User: How does this 78-residue minibinder sit on its target, a YdhG-like domain-containing protein from Chitinophagaceae?

Starting design: DFTPEEIVIGFEIMQIVEKYPYLSEKERKDSRKRLKKILSDFKKKYGEKEGEKKFFAAAALFNPDEEFMKFKKEILSQ

Target: MALSKHIHNPESVTAFIQNLAPEFALLITAVRQTILNADPRIGEHIKWNAPSFFYIGALPAFDAKTYQRDLLVIHTQKDIALLIFPTGDRIPDSRGILEGNYTDGRRMITIHNMQELQEKAKDLQALIQLWIQEITAKL

Backbone model:
């Protein structure tokens, strides 16, 4: 079983969002843009059956069983954006916005609506920037 | 429909299965034990038949590919 390749494909994410209910599509589009605006080295594609975001830059060789390049996936239930960070435990979370305490490192952010996104946007972008610092620290 | 917790557990199942070919024997043993625990928890919550159905449906949320689903069943049979 082969691991998925990380190829920047914004058209696939746009197509996914276009199939969502209109008001929910607005929320997911805003979340998408907030993530992409955190750093120009964040790419996007469909992975794990959903919009997924990853680091597009060079990284050292890594163990195939780690998700070193993967930032987060947005699981889209009807009215909720559930952001899942596979290696969320690597991110210093001084503002306490990451949810969960799983020993495998998974962390989450739940976003219910535009107001909640607006409240969390700066902290989300700061977390992404810290994640990039963490994964690129050995370059 | 799944609860947010069940969705996150579905992601865990997908991760275990996706990584399984690259794991050591000890890690594979621990992974099978974890998958059996998750399956047992679904069965306790929903009953034997419906719990098993929901376990596989949760795993499929993030990778519904048929070959991937077959691999999940193979791991659990070990």
């Amino acid at each position: 079983m082969a691991l998925s390749k990380h190829i920047h494909n914004p058209e696939s994410v746009t197509a996914f969002i276009q199939n969502l209910a209109p008001e929910f599509a607005l929320l997911i589009t805003a979340v998408r843009q907030t993530i992409l605006n955190a750093d120009p080295r964040i790419g996007e594609h469909i992975k794990w059956n959903a919009p997924s975001f990853f680091y597009i830059g060079a990284l050292p060789a890594f163990d195939a069983k780690t998700y070193q390049r993967d930032l987060l996936v947005i699981h889209t239930q009807k009215d909720i954006a559930l952001l899942i960070f596979p290696t969320g435990d690597r991110i210093p979370d001084s503002r306490g916005i990451l949810e969960g305490n799983y020993t495998d490192g998974r962390r989450m952010i739940t976003i219910h609506n535009m107001q909640e996104l607006q409240e969390k946007a700066k902290d989300l972008q700061a977390l992404i920037q810290l994640w990039i610092q963490e994964i690129t620290a050995k370059l | 429909d799944f609860t947010p917790e069940e969705i996150v557990i579905g992601f865990e199942i997908m991760q275990i299965v996706e990584k399984y070919p690259y794991l050591s024997e000890k890690e594979r043993k621990d992974s099978r034990k974890r998958l059996k625990k998750i399956l047992s928890d679904f069965k306790k919550k929903y009953g034997e038949k419906e719990g098993e159905k929901k376990f596989f449906a949760a795993a499929a949320l993030f990778n519904p590919d048929e070959e991937f689903m077959k691999f999940k069943k193979e791991i659990l049979s070990q």

Reply: Its first helix supplies most of the interface, with F11 against the target's W48, V73, I84, P86 and R106. From the third helix, F62 meets the same patch, while the fourth helix touches target M1. All structures and binding effects here come from computation, not experiment. Each round mutates the template, the best design so far.

User: What does F62N+F71L do?

Reply: Predicted affinity is much lower. N62 keeps the backbone hydrogen bond to target N49 and adds a bond to H75, but no longer reaches I84. L71 still touches target M1. Losing the ring at 62 is the likelier cause, though the mutations are not separated.

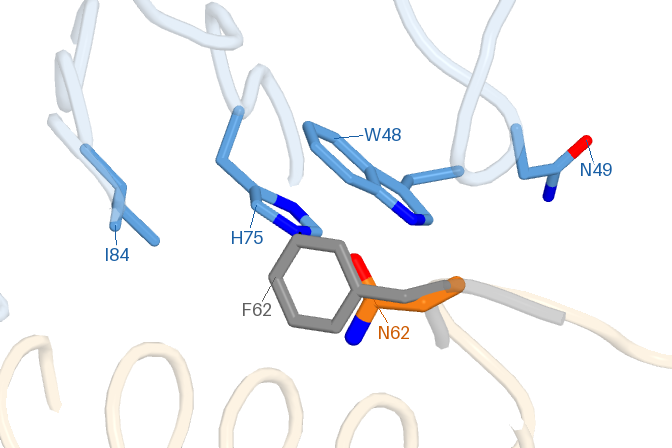
F62N beside target W48, N49, H75 and I84, with the old side chain gray, the new one orange and target residues blue. Each close-up shows one of several predicted models, with close polar atoms joined by dashes; the text counts only contacts that most of the models share.

User: And P64K+F71Y?

Reply: Expected affinity is about the same, so the template stays. K64 only grazes target N49, where proline rested, and Y71 still meets target M1. Both positions seem tolerant.

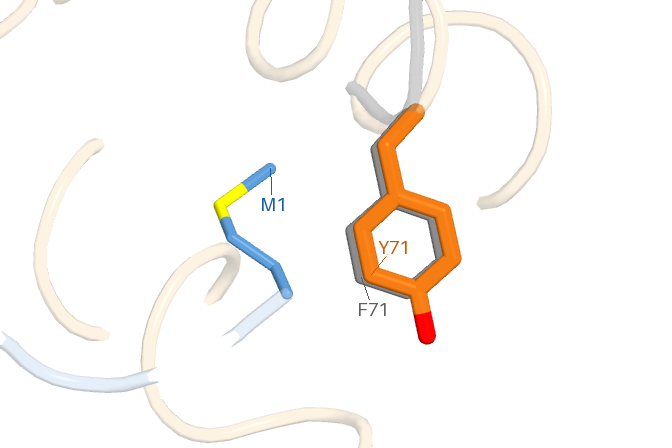
F71Y beside target M1.

User: What about F11A+F71Y?

Reply: By the model, this is far less likely to bind, and it cannot be placed reliably on the target. Since F71Y is tolerated in the previous round, suspicion falls on F11A, which removes the ring covering the target's hydrophobic patch.

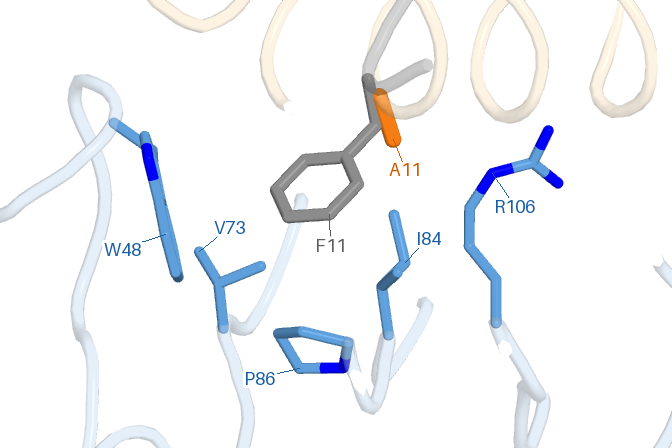
F11A with target W48, V73, I84, P86 and R106.

User: How does E18Y+L23H fare?

Reply: It is expected to reduce affinity sharply. Binder E18 hydrogen-bonds to target W48 and Y67. Tyrosine gives up both bonds for one to the target's A64 backbone, apparently a poor trade. H23 keeps leucine's contact with target K65, but binder Y22 loses target M1 and L3.

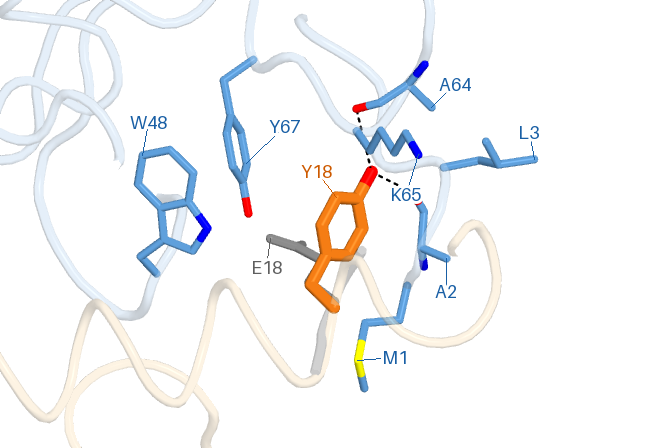
E18Y with target L3, W48, A64 and Y67.

User: What happens with F11H+E12R+E18Q?

Reply: The model finds binding far less likely and gives no dependable pose to inspect. Plausibly, histidine is too polar for the hydrophobic patch, and arginine repels target R106, E12's salt-bridge partner.

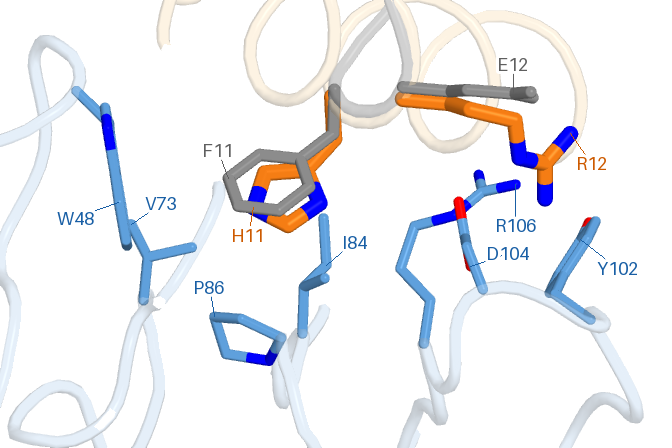
F11H and E12R, laid onto the template's pose, near target W48, I84, D104 and R106.

User: And I7L+K19Q?

Reply: Predicted affinity is lower. L7 touches target H75, Q77 and L82, as isoleucine does. Q19 stays against target Y67 but loses K65, including a hydrogen bond to its backbone, perhaps because glutamine is shorter than lysine.

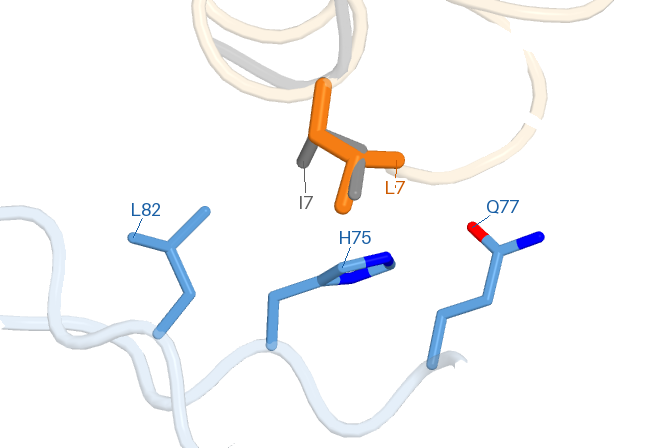
I7L with target H75, Q77 and L82.

User: What does L61F+F62I give?

Reply: A design less likely to bind, by the model. Both backbone bonds to target N49 survive, but F61 loses target H75 and I62 falls short of target I84. This suggests that position 62 needs reach as well as hydrophobicity.

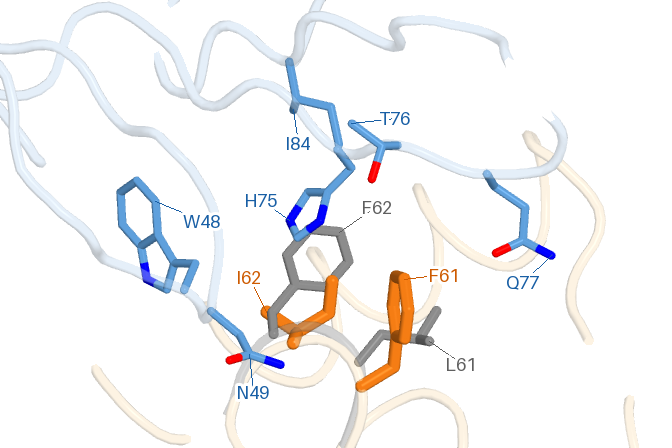
L61F and F62I near target W48, N49, H75 and I84.

User: How about V8P+L61Y?

Reply: Computed affinity is much lower. Binder V8 lies against target Y102, R106 and M108; proline loses M108, picks up L82 and may strain the helix. Y61 exchanges target H75 for W48, and neighboring F62 loses target I84.

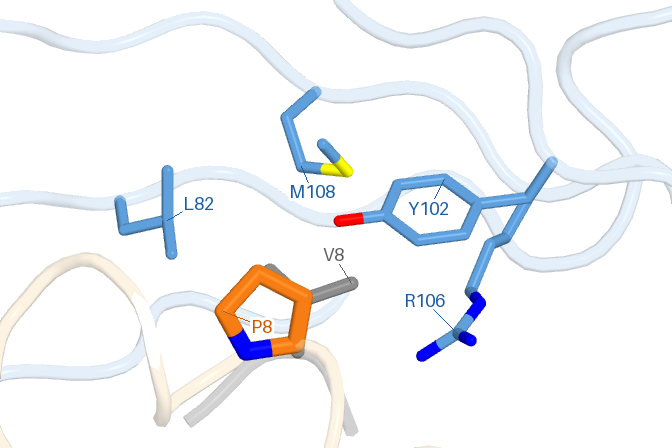
V8P with target L82, Y102, R106 and M108.

User: And K19R+F68E+F71N?

Reply: Predicted affinity hardly moves, and the template is kept. Arginine, long and positive like lysine, preserves the contacts with target K65 and Y67. E68 and N71 largely let go of target M1, so that contact appears dispensable.

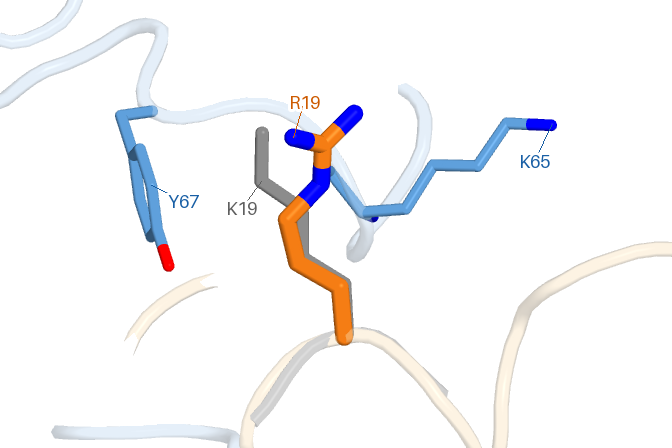
K19R with target K65 and Y67.

User: What comes of I7E+E12Q+K19F?

Reply: These mutations are expected to reduce affinity greatly. E7 hydrogen-bonds to target H75 but puts a charge beside nonpolar L82, which may be costly. Q12 gives up the salt bridge to target R106, and F19 cannot hydrogen-bond to the target's K65 backbone.

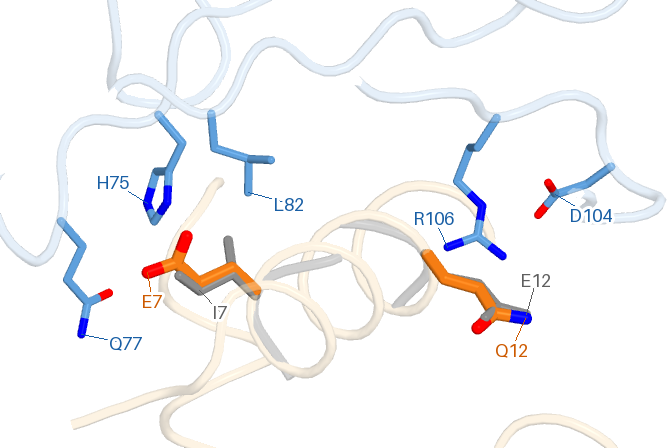
I7E and E12Q with target H75, Q77, L82, D104 and R106.

User: What about E12Q+F62W?

Reply: Predicted affinity is higher, and this becomes the template. W62 keeps phenylalanine's contacts and also reaches target V73, so the larger ring probably fills the patch better. Q12 replaces the salt bridge to target R106 with a hydrogen bond and removes a negative charge near target D104. Either mutation could contribute.

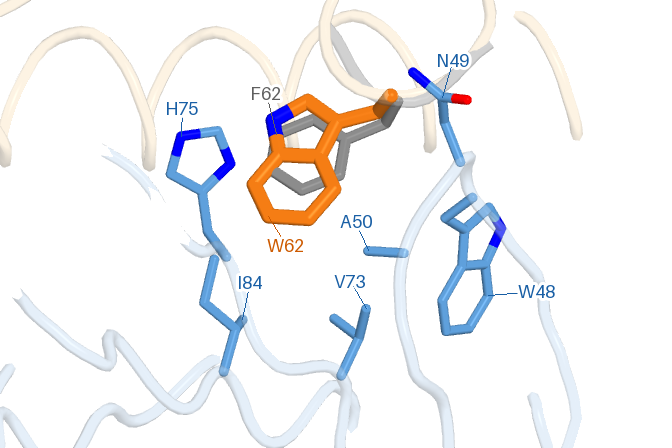
F62W with target W48, N49, V73, H75 and I84.

User: How does I7M+F11Y+F71L compare with that?

Reply: It is far less likely to bind, according to the model. Y11 loses target V73 and P86, and binder W62 comes away from target W48, as though the added hydroxyl disturbs the shared patch. M7 adds target Q77, while L71 only brushes target M1.

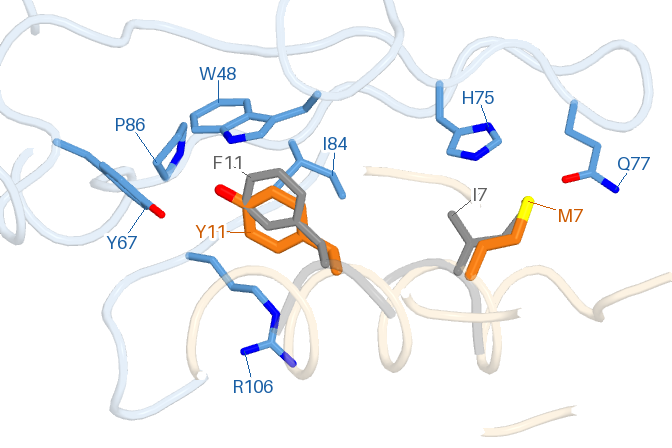
F11Y and I7M near target W48, H75, Q77, I84, P86 and R106.

User: And I7H+P64T+E67F?

Reply: Expected affinity is much lower. H7 hydrogen-bonds to target H75 but abandons L82. T64 leaves target N49, and binder W62 loses its backbone bond to that residue. F67's firmer contact with target M1 apparently cannot compensate.

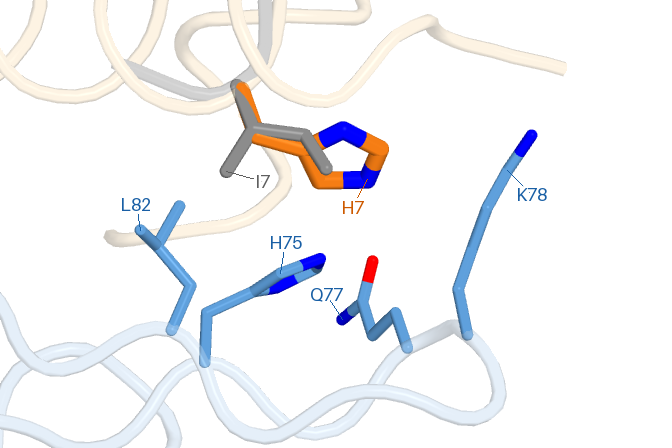
I7H with target H75, Q77, K78 and L82.

User: What does I7F+K19F do?

Reply: The pair is expected to reduce affinity substantially. F7 leaves target L82 for Q77 and K78, perhaps too bulky for isoleucine's place. F19 gains target T66 but again forfeits the hydrogen bond to K65's backbone.

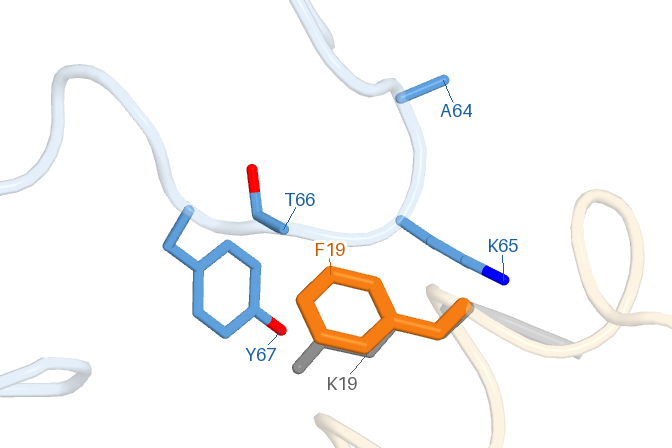
K19F with target A64, K65, T66 and Y67.

User: How about Q12E+M14L+Q15L?

Reply: This is expected to enhance affinity, and it becomes the template. L15 keeps glutamine's contacts with target Y67 and R106 and adds W48, plausibly extending the hydrophobic interface. L14 touches target W48 as methionine did, and E12 restores the salt bridge to target R106. The gain belongs to the set, and comes despite binder K19 losing its hydrogen bond to target K65.

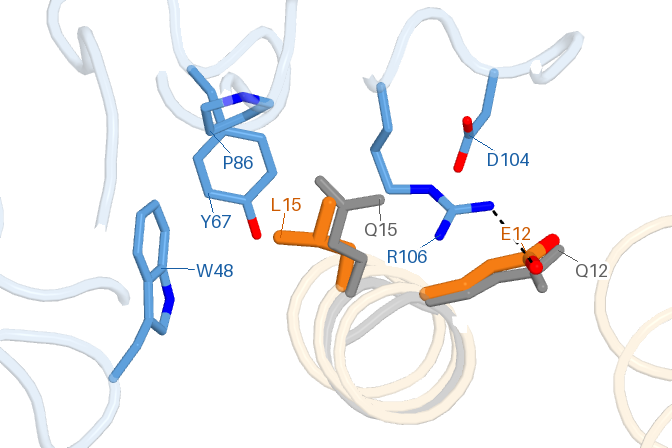
Q15L and Q12E with target W48, Y67, P86, D104 and R106.

User: And T3S+D41E?

Reply: Modelled affinity is essentially unchanged, so the template stays. Both swaps are conservative, and neither position has lasting contact with the target before or after.

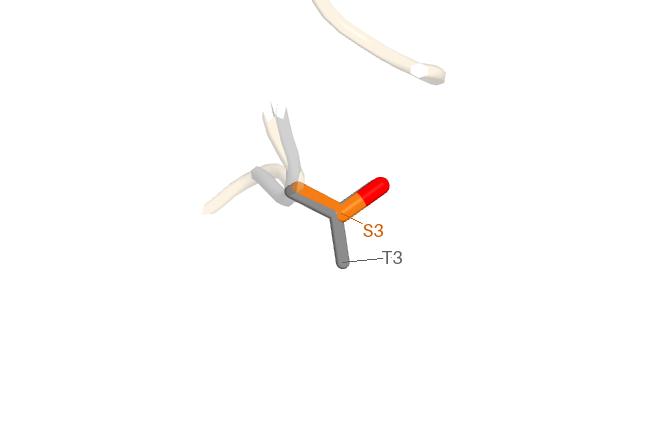
T3S, with no target residue close enough to draw.

User: Which design is best overall?

Reply: The one carrying M14L+Q15L+F62W, with position 12 back at glutamate. Its predicted affinity is higher than the starting design's, and its interface is modelled with confidence.

Final design: DFTPEEIVIGFEILLIVEKYPYLSEKERKDSRKRLKKILSDFKKKYGEKEGEKKFFAAAALWNPDEEFMKFKKEILSQ

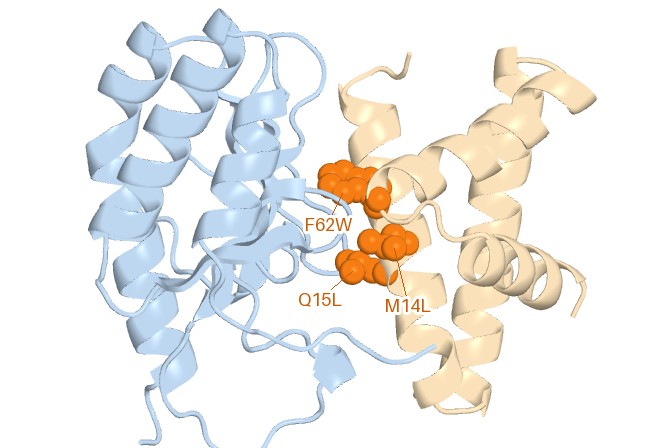
The final complex, target pale blue and binder pale orange, with side chains that differ from the start as orange spheres.

User: What does this target want from a binder?

Reply: The predictions favor hydrophobic cover over target W48, V73 and I84, from phenylalanine at binder position 11 and a large aromatic, preferably tryptophan, at 62, with leucines at 14 and 15 alongside. Around that center, they favor the binder's branched I7 and V8, E18 for hydrogen bonds to target W48 and Y67, lysine or arginine at 19, and backbone bonds from 61 and 62 to target N49. Binder position 12 accepts glutamate or glutamine, while 68 and 71 seem permissive.

They disfavor smaller or more polar residues at 11 and 62, proline at 8, charge at 7, and aromatic rings at 7, 18, 19 or 61. Because every round combines mutations, these single-position preferences remain inferences.